# Exploring a nanobody interface, swap by swap

The target is a gamma-butyrobetaine hydroxylase-like N-terminal domain-containing protein.

Target sequence: MTTSTPNVTDLKLKRKSRILEISFDNGEQYQLTCEMLRVYSPSAEVHGHGNPKLVTHKKNVNITRIEPVGNYAVKIVFDDGHDTGLFSWQVLYDLATHQVELWEKYLARLRAEKASREPLIAMNIKYN

Starting nanobody, numbered sequentially along the chain: QVKLEESGGGLVQAGGSLRLSCAASERPSGAYASAWFRQAPGAEREFVAVITLLLGDTYYADSVKGRFTISRDNAKVTVYLQMNNLKREDTAVYFCAVGKTSSKRDDPEKYHYWGQGTQVTVSS

Computed backbone of the complex, before any changes:
């Protein structure tokens, strides 16, 4: 068992492909989609009692800003306005190393709740 | 306990094709990428190809590029290596491996699970 999470050394945002590339001080490097980071964002909003809220319609979400928090985490700001997720090195490492299982779990939940990853249709709706 | 089992090896004439399969008994914890390595008698284990399991990005050793194709099934528990236009120098024991992807994708130390290998022999 490991009792120590490797530290993040580099974050590279690939905006065109919507991928965050994460390098750790143990020499490991991973790619995570912006969507996965959004879906599994560690915020109180997502981690309600019992079942976490199902996040939907985020297939094309992108990251607008990454802000360091101390020496152990980043806040990630998404272009849908979500900015309450604090991603510790442990959260990032767990997401990166378990991404296949977590993604399958998310897709299974989408099917069970008859929900969609597809972005909502963009419309020009004007209000006063 | 995770076990990887290769199949599809055998004897083939130069210019021929084989398709190797690697089945996992269960998806290993922390799996990010699956790779093929090979080892000829008296040689060190050599990187062949890798695929990232979720995103499907592939990388190949120069010696096999254009001739070999790595792929995976939808459940990501089986990984394949399609080997076309085989040459005598492709003769080796082929091992599948599962582990982490890093900037050193050809480094065996980045792979945590290994199969026992399947023999590929290319005759002239």

All structures here are modeled rather than measured, so read every effect on binding as a prediction.

## 1. What do S29V and G30W do in CDR1?

The variant ranks far lower than the starting design, which remains the reference. Binder Ser29 grazes target His98, and Gly30 grazes target Thr97 and His98. After the swaps, the nanobody has no reliable placement. Tryptophan may crowd this spot, but its effect cannot be separated from valine's.

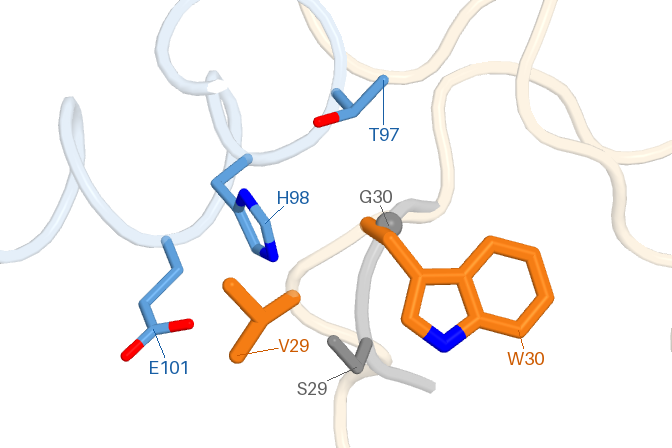
S29V and G30W laid onto the reference pose near target Thr97, His98 and Glu101, with old side chains gray, new ones orange and target residues blue. Throughout, dashed lines are the polar contacts of just the one model drawn; the text goes by what most predictions agree on, which may be fewer bonds.

## 2. How does K100R fare in CDR3?

It is predicted to bind much worse. Binder Lys100 lightly touches target Tyr30 and Thr97, whereas the arginine variant cannot be placed with confidence. Both side chains are positive, and such faint contacts do not explain the loss.

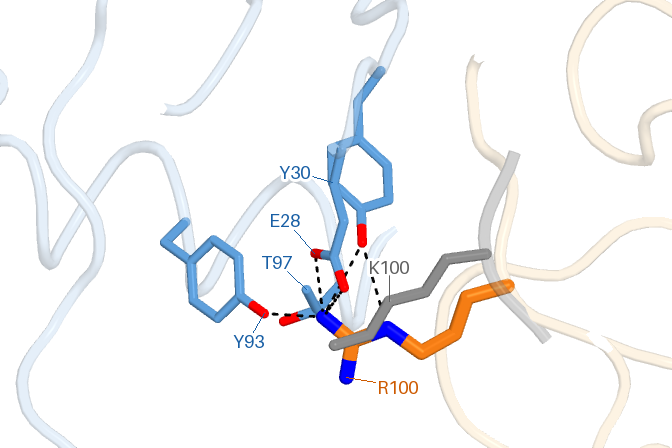
K100R beside target Glu28, Tyr30, Tyr93 and Thr97.

## 3. What follows from L55V in CDR2?

A predicted gain makes this variant the reference. Binder Leu55 only brushes target strand residues Ile19, Gln31 and Thr33, while Val55 rests against Ile19 and Gln31. Binder Asp57 also gains a hydrogen bond to target Gln31. The shorter nonpolar side chain may let the loop settle more snugly.

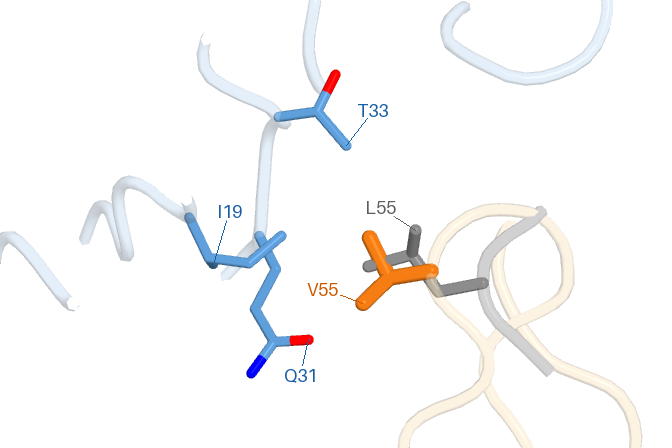
L55V with target Ile19, Gln31 and Thr33.

## 4. What does Y32I change in CDR1?

It scores above the reference and is carried forward. Binder Tyr32 lies against target Tyr30 and Gln99 and hydrogen-bonds to the Gln31 backbone. Ile32 gives up that bond, keeps the packing and adds target Thr97.

Nearby, binder Arg27, Leu53 and Leu54 gain contact with target Glu101, Val100 and Leu32, respectively. Binder Arg27 loses its salt bridge to target Glu104, and binder Asp57 and Ser103 lose hydrogen bonds. A closer fit around the compact isoleucine seems to outweigh these polar interactions.

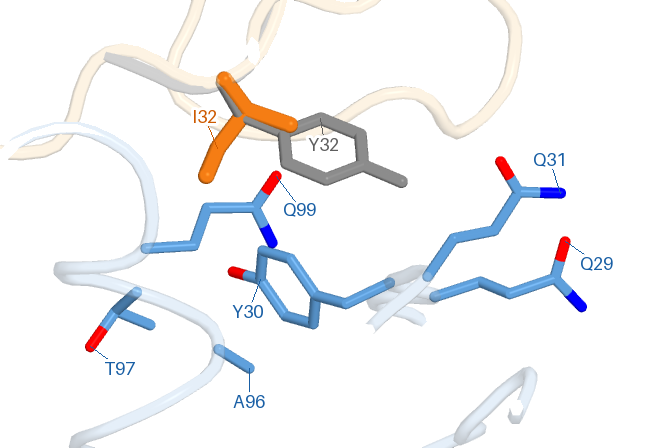
Y32I among target Gln29, Tyr30, Gln31, Ala96, Thr97 and Gln99.

## 5. How does CDR2 respond to L54V?

The result is a large predicted loss. Binder Leu54 nestles against target Leu32, Met36, Gln99 and Trp103, a largely hydrophobic patch. Valine keeps the last two and adds target Val100, but appears too short to reach Leu32 and Met36.

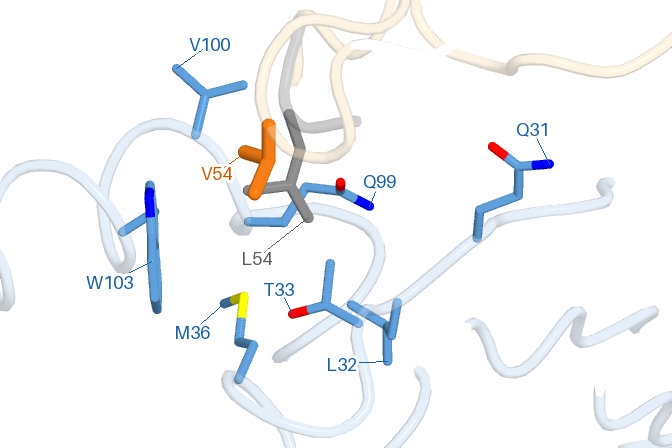
L54V with target Gln31, Leu32, Thr33, Met36, Gln99, Val100 and Trp103.

## 6. Where does T52I, in CDR2, rank?

It ranks far lower than the reference. Either side chain only skims target Gln31. Binder Val55, Thr101 and Ser102 gain strand contacts, while Arg27, Leu53 and Leu54 lose their respective contacts with target helix residues Glu101, Val100 and Met36. This suggests a costly shift away from the helices.

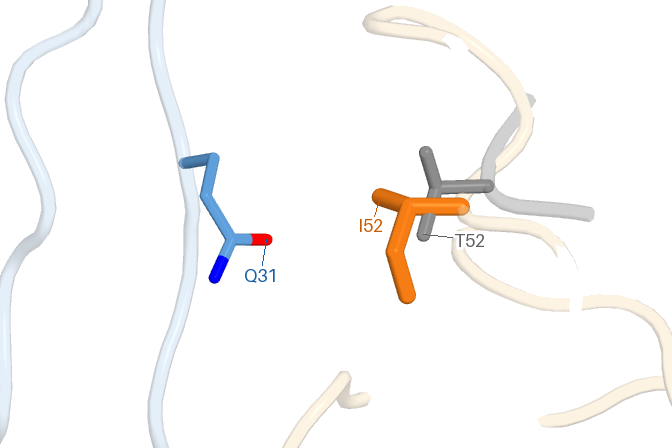
T52I next to target Gln31.

## 7. What is the effect of L53Y in CDR2?

The swap is predicted to destabilize the complex greatly. Tyrosine, like leucine, leans on target Val100. Binder Arg27 regains its salt bridge to target Glu104, and binder Ser103 meets target Gln29, but the nanobody's framework residue Asn74 loses Glu104. The ring may fit poorly here, though these mixed changes give no clear cause.

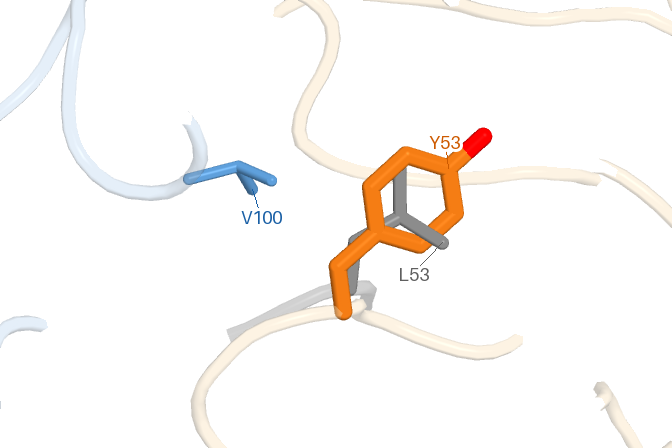
L53Y beside target Val100.

## 8. What happens when R27K in CDR1 joins T101I in CDR3?

The pair scores far below the reference. Binder Arg27 lies along target Val100 and Glu101, while Thr101 grazes target Glu28, Gln29 and Tyr30. The variant has no dependable pose. Lysine keeps the charge but lacks arginine's broad, flat tip, which may matter, although either swap could be responsible.

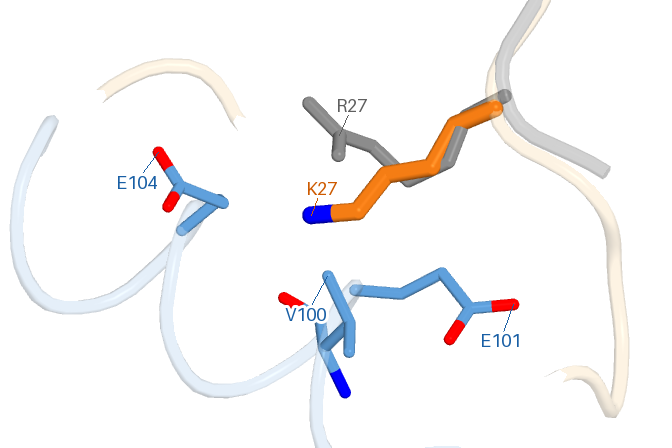
R27K laid onto the reference pose near target Val100, Glu101 and Glu104.

## 9. How does L54M in CDR2 compare with the reference?

Predicted binding is much worse. Methionine retains target Gln99 and Trp103 but, like valine, loses Leu32 and Met36. New hydrogen bonds from binder Asp57 and Ser103 do not compensate. Since methionine is long and nonpolar, leucine's branched shape probably matters as well as its reach.

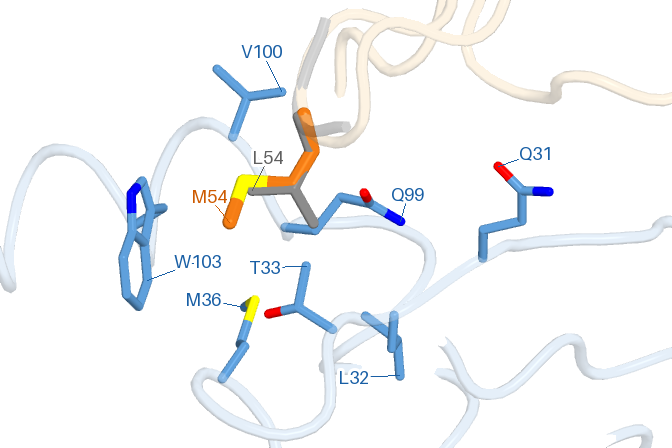
L54M with target Gln31, Leu32, Thr33, Met36, Gln99, Val100 and Trp103.

## 10. What comes of pairing G30S in CDR1 with S103N in CDR3?

This variant ranks higher and becomes the reference. Binder Gly30 and Ser103 make only glancing contacts. In their place, Ser30 hydrogen-bonds to the backbone of target Thr97, while Asn103 bonds to the backbones of target Gly27 and Gln29 and packs against Gln29. Small polar side chains plausibly suit these accessible backbone groups, but neither swap can take the credit alone.

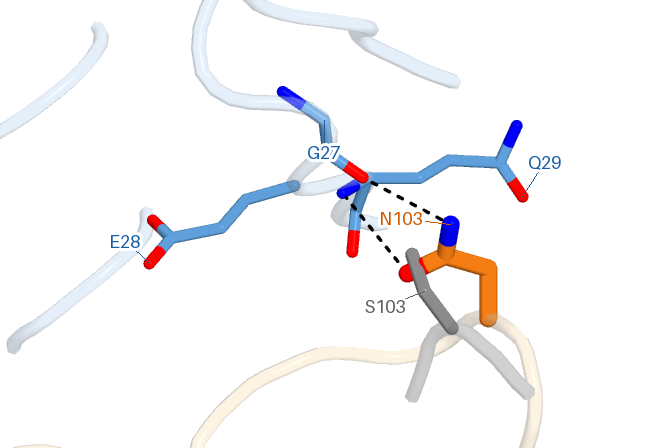
S103N alongside target Gly27, Glu28 and Gln29.

## 11. How do S30Q in CDR1 and T52S in CDR2 fare together?

They bring a large predicted loss. In the reference, binder Ser30 bonds to the backbone of target Thr97, and binder Thr52 brushes target Gln31. The variant's placement is uncertain. Glutamine may be too long for serine's bond, though removing threonine's methyl group could also contribute.

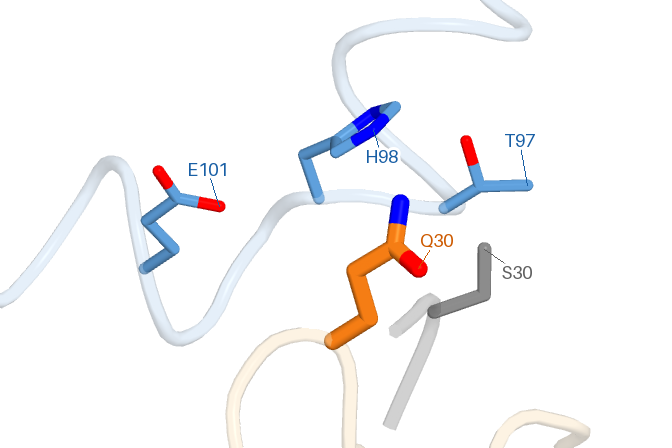
S30Q near target Thr97, His98 and Glu101.

## 12. What about R27F in CDR1 with S102I in CDR3?

The variant is predicted to bind far worse. Binder Arg27 spans target Val100, Glu101 and Glu104, whereas Phe27 finds no lasting contact. Binder Ile102 lies against target Gln29, Tyr30 and Gln31, but Ser102's backbone-to-backbone hydrogen bond with Gln29 is gone. Binder Ile32 and Asn74 also lose helix contacts. Added hydrophobic surface seems a poor trade, with neither swap's share isolated.

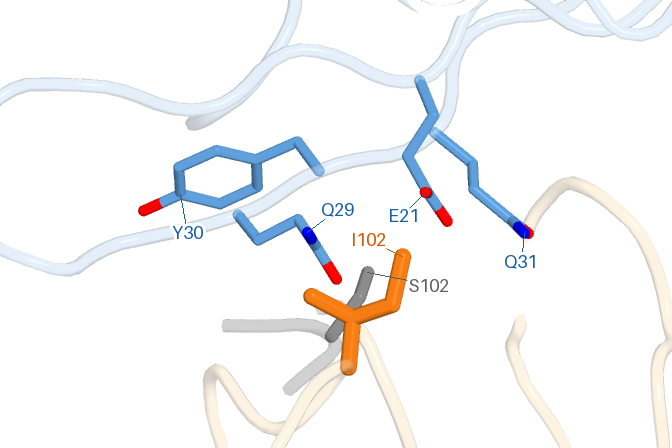
S102I with target Glu21, Gln29, Tyr30 and Gln31.

## 13. What does L53F do in CDR2?

It scores far below the reference. Phenylalanine keeps leucine's contact with target Val100, and binder Val55 and Asp57 pick up target Gln31. However, binder Arg27, Ile32 and Leu54 lose target Glu101, Thr97 and Leu32, respectively. Together with L53Y, this suggests that an aromatic ring here disturbs the surrounding fit.

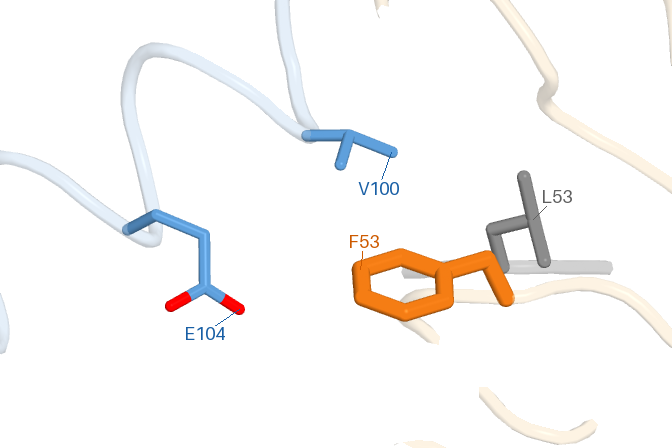
L53F beside target Val100 and Glu104.

## 14. How does R27G in CDR1 affect the complex?

It is predicted to destabilize it severely. Glycine removes the side chain that covers target Val100, Glu101 and Glu104, and no trustworthy pose remains. This lone swap suggests that a long, positive side chain suits the acidic helix, although glycine could also loosen the loop.

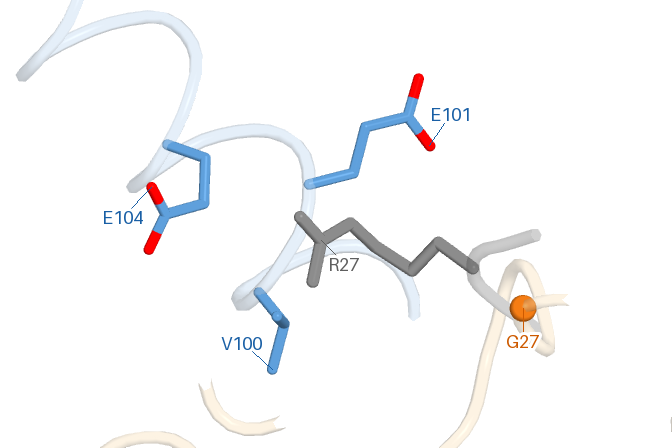
R27G near target Val100, Glu101 and Glu104.

## 15. Where does L54Q in CDR2 leave the design?

The variant ranks much lower. Glutamine still meets target Gln99 and Trp103 but misses Leu32 and Met36, and binder Leu53 loses target Val100. A polar amide probably suits this patch poorly. Valine and methionine miss the same pair, which points to leucine's particular fit.

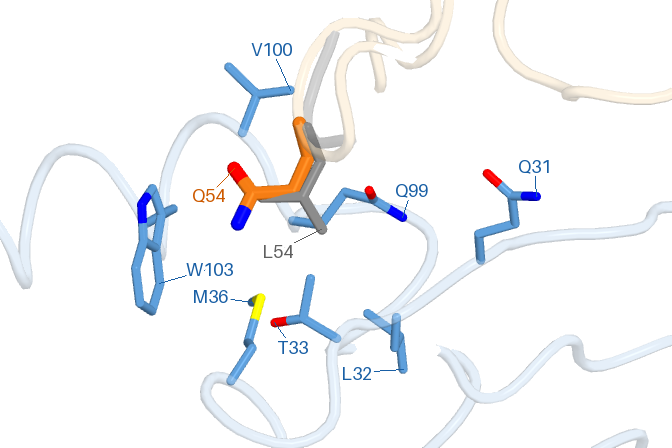
L54Q with target Gln31, Leu32, Thr33, Met36, Gln99, Val100 and Trp103.

## 16. What results from V55D in CDR2?

The predicted loss is large. Binder Val55 rests on target Ile19, while the aspartate variant cannot be positioned reliably. Pressing a charge against that nonpolar side chain would likely cost it favorable interactions with water.

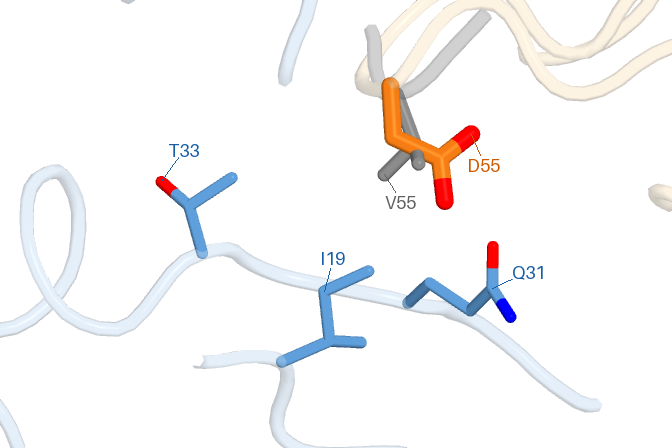
V55D laid onto the reference pose near target Ile19, Gln31 and Thr33.

## Which design ranks highest overall?

Variant 10 does, carrying G30S, Y32I, L55V and S103N. It is predicted to bind far better than the starting nanobody, and its interface is modeled with confidence.

Final sequence: QVKLEESGGGLVQAGGSLRLSCAASERPSSAIASAWFRQAPGAEREFVAVITLLVGDTYYADSVKGRFTISRDNAKVTVYLQMNNLKREDTAVYFCAVGKTSNKRDDPEKYHYWGQGTQVTVSS

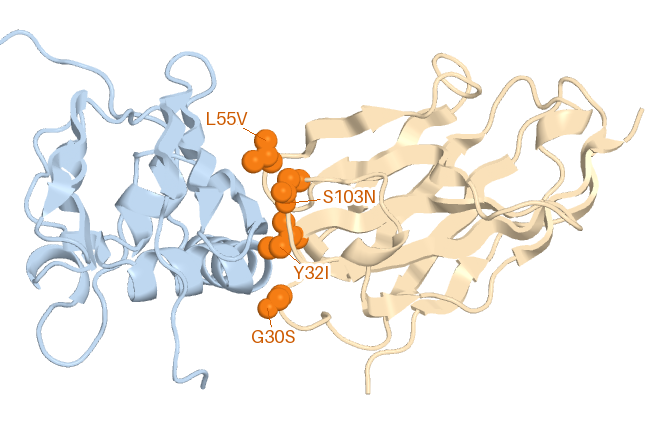
The whole final complex, with the target pale blue, the binder pale orange and side chains that differ from the start as orange spheres.

## What does this target want from a binder?

The predictions favor closely fitted aliphatic side chains at the center: binder Ile32 against target Tyr30, Thr97 and Gln99; Leu53 on target Val100; Leu54 against target Leu32, Met36, Gln99 and Trp103; and Val55 on target Ile19.

Around them, the models favor polar residues. Binder Arg27 and Asn74 cover the helix near target Glu104. Binder Ser30 and Asn103, introduced together, hydrogen-bond to the target's backbone, while binder Lys100, Thr101 and Ser102 line the target strand from Glu28 to Tyr30.

The predictions disfavor aromatic rings at binder position 53, valine, methionine or glutamine at 54, aspartate at 55, isoleucine at 52 and glycine at 27. Even the conservative K100R ranks far lower, so similar chemistry is no guarantee of a similar fit.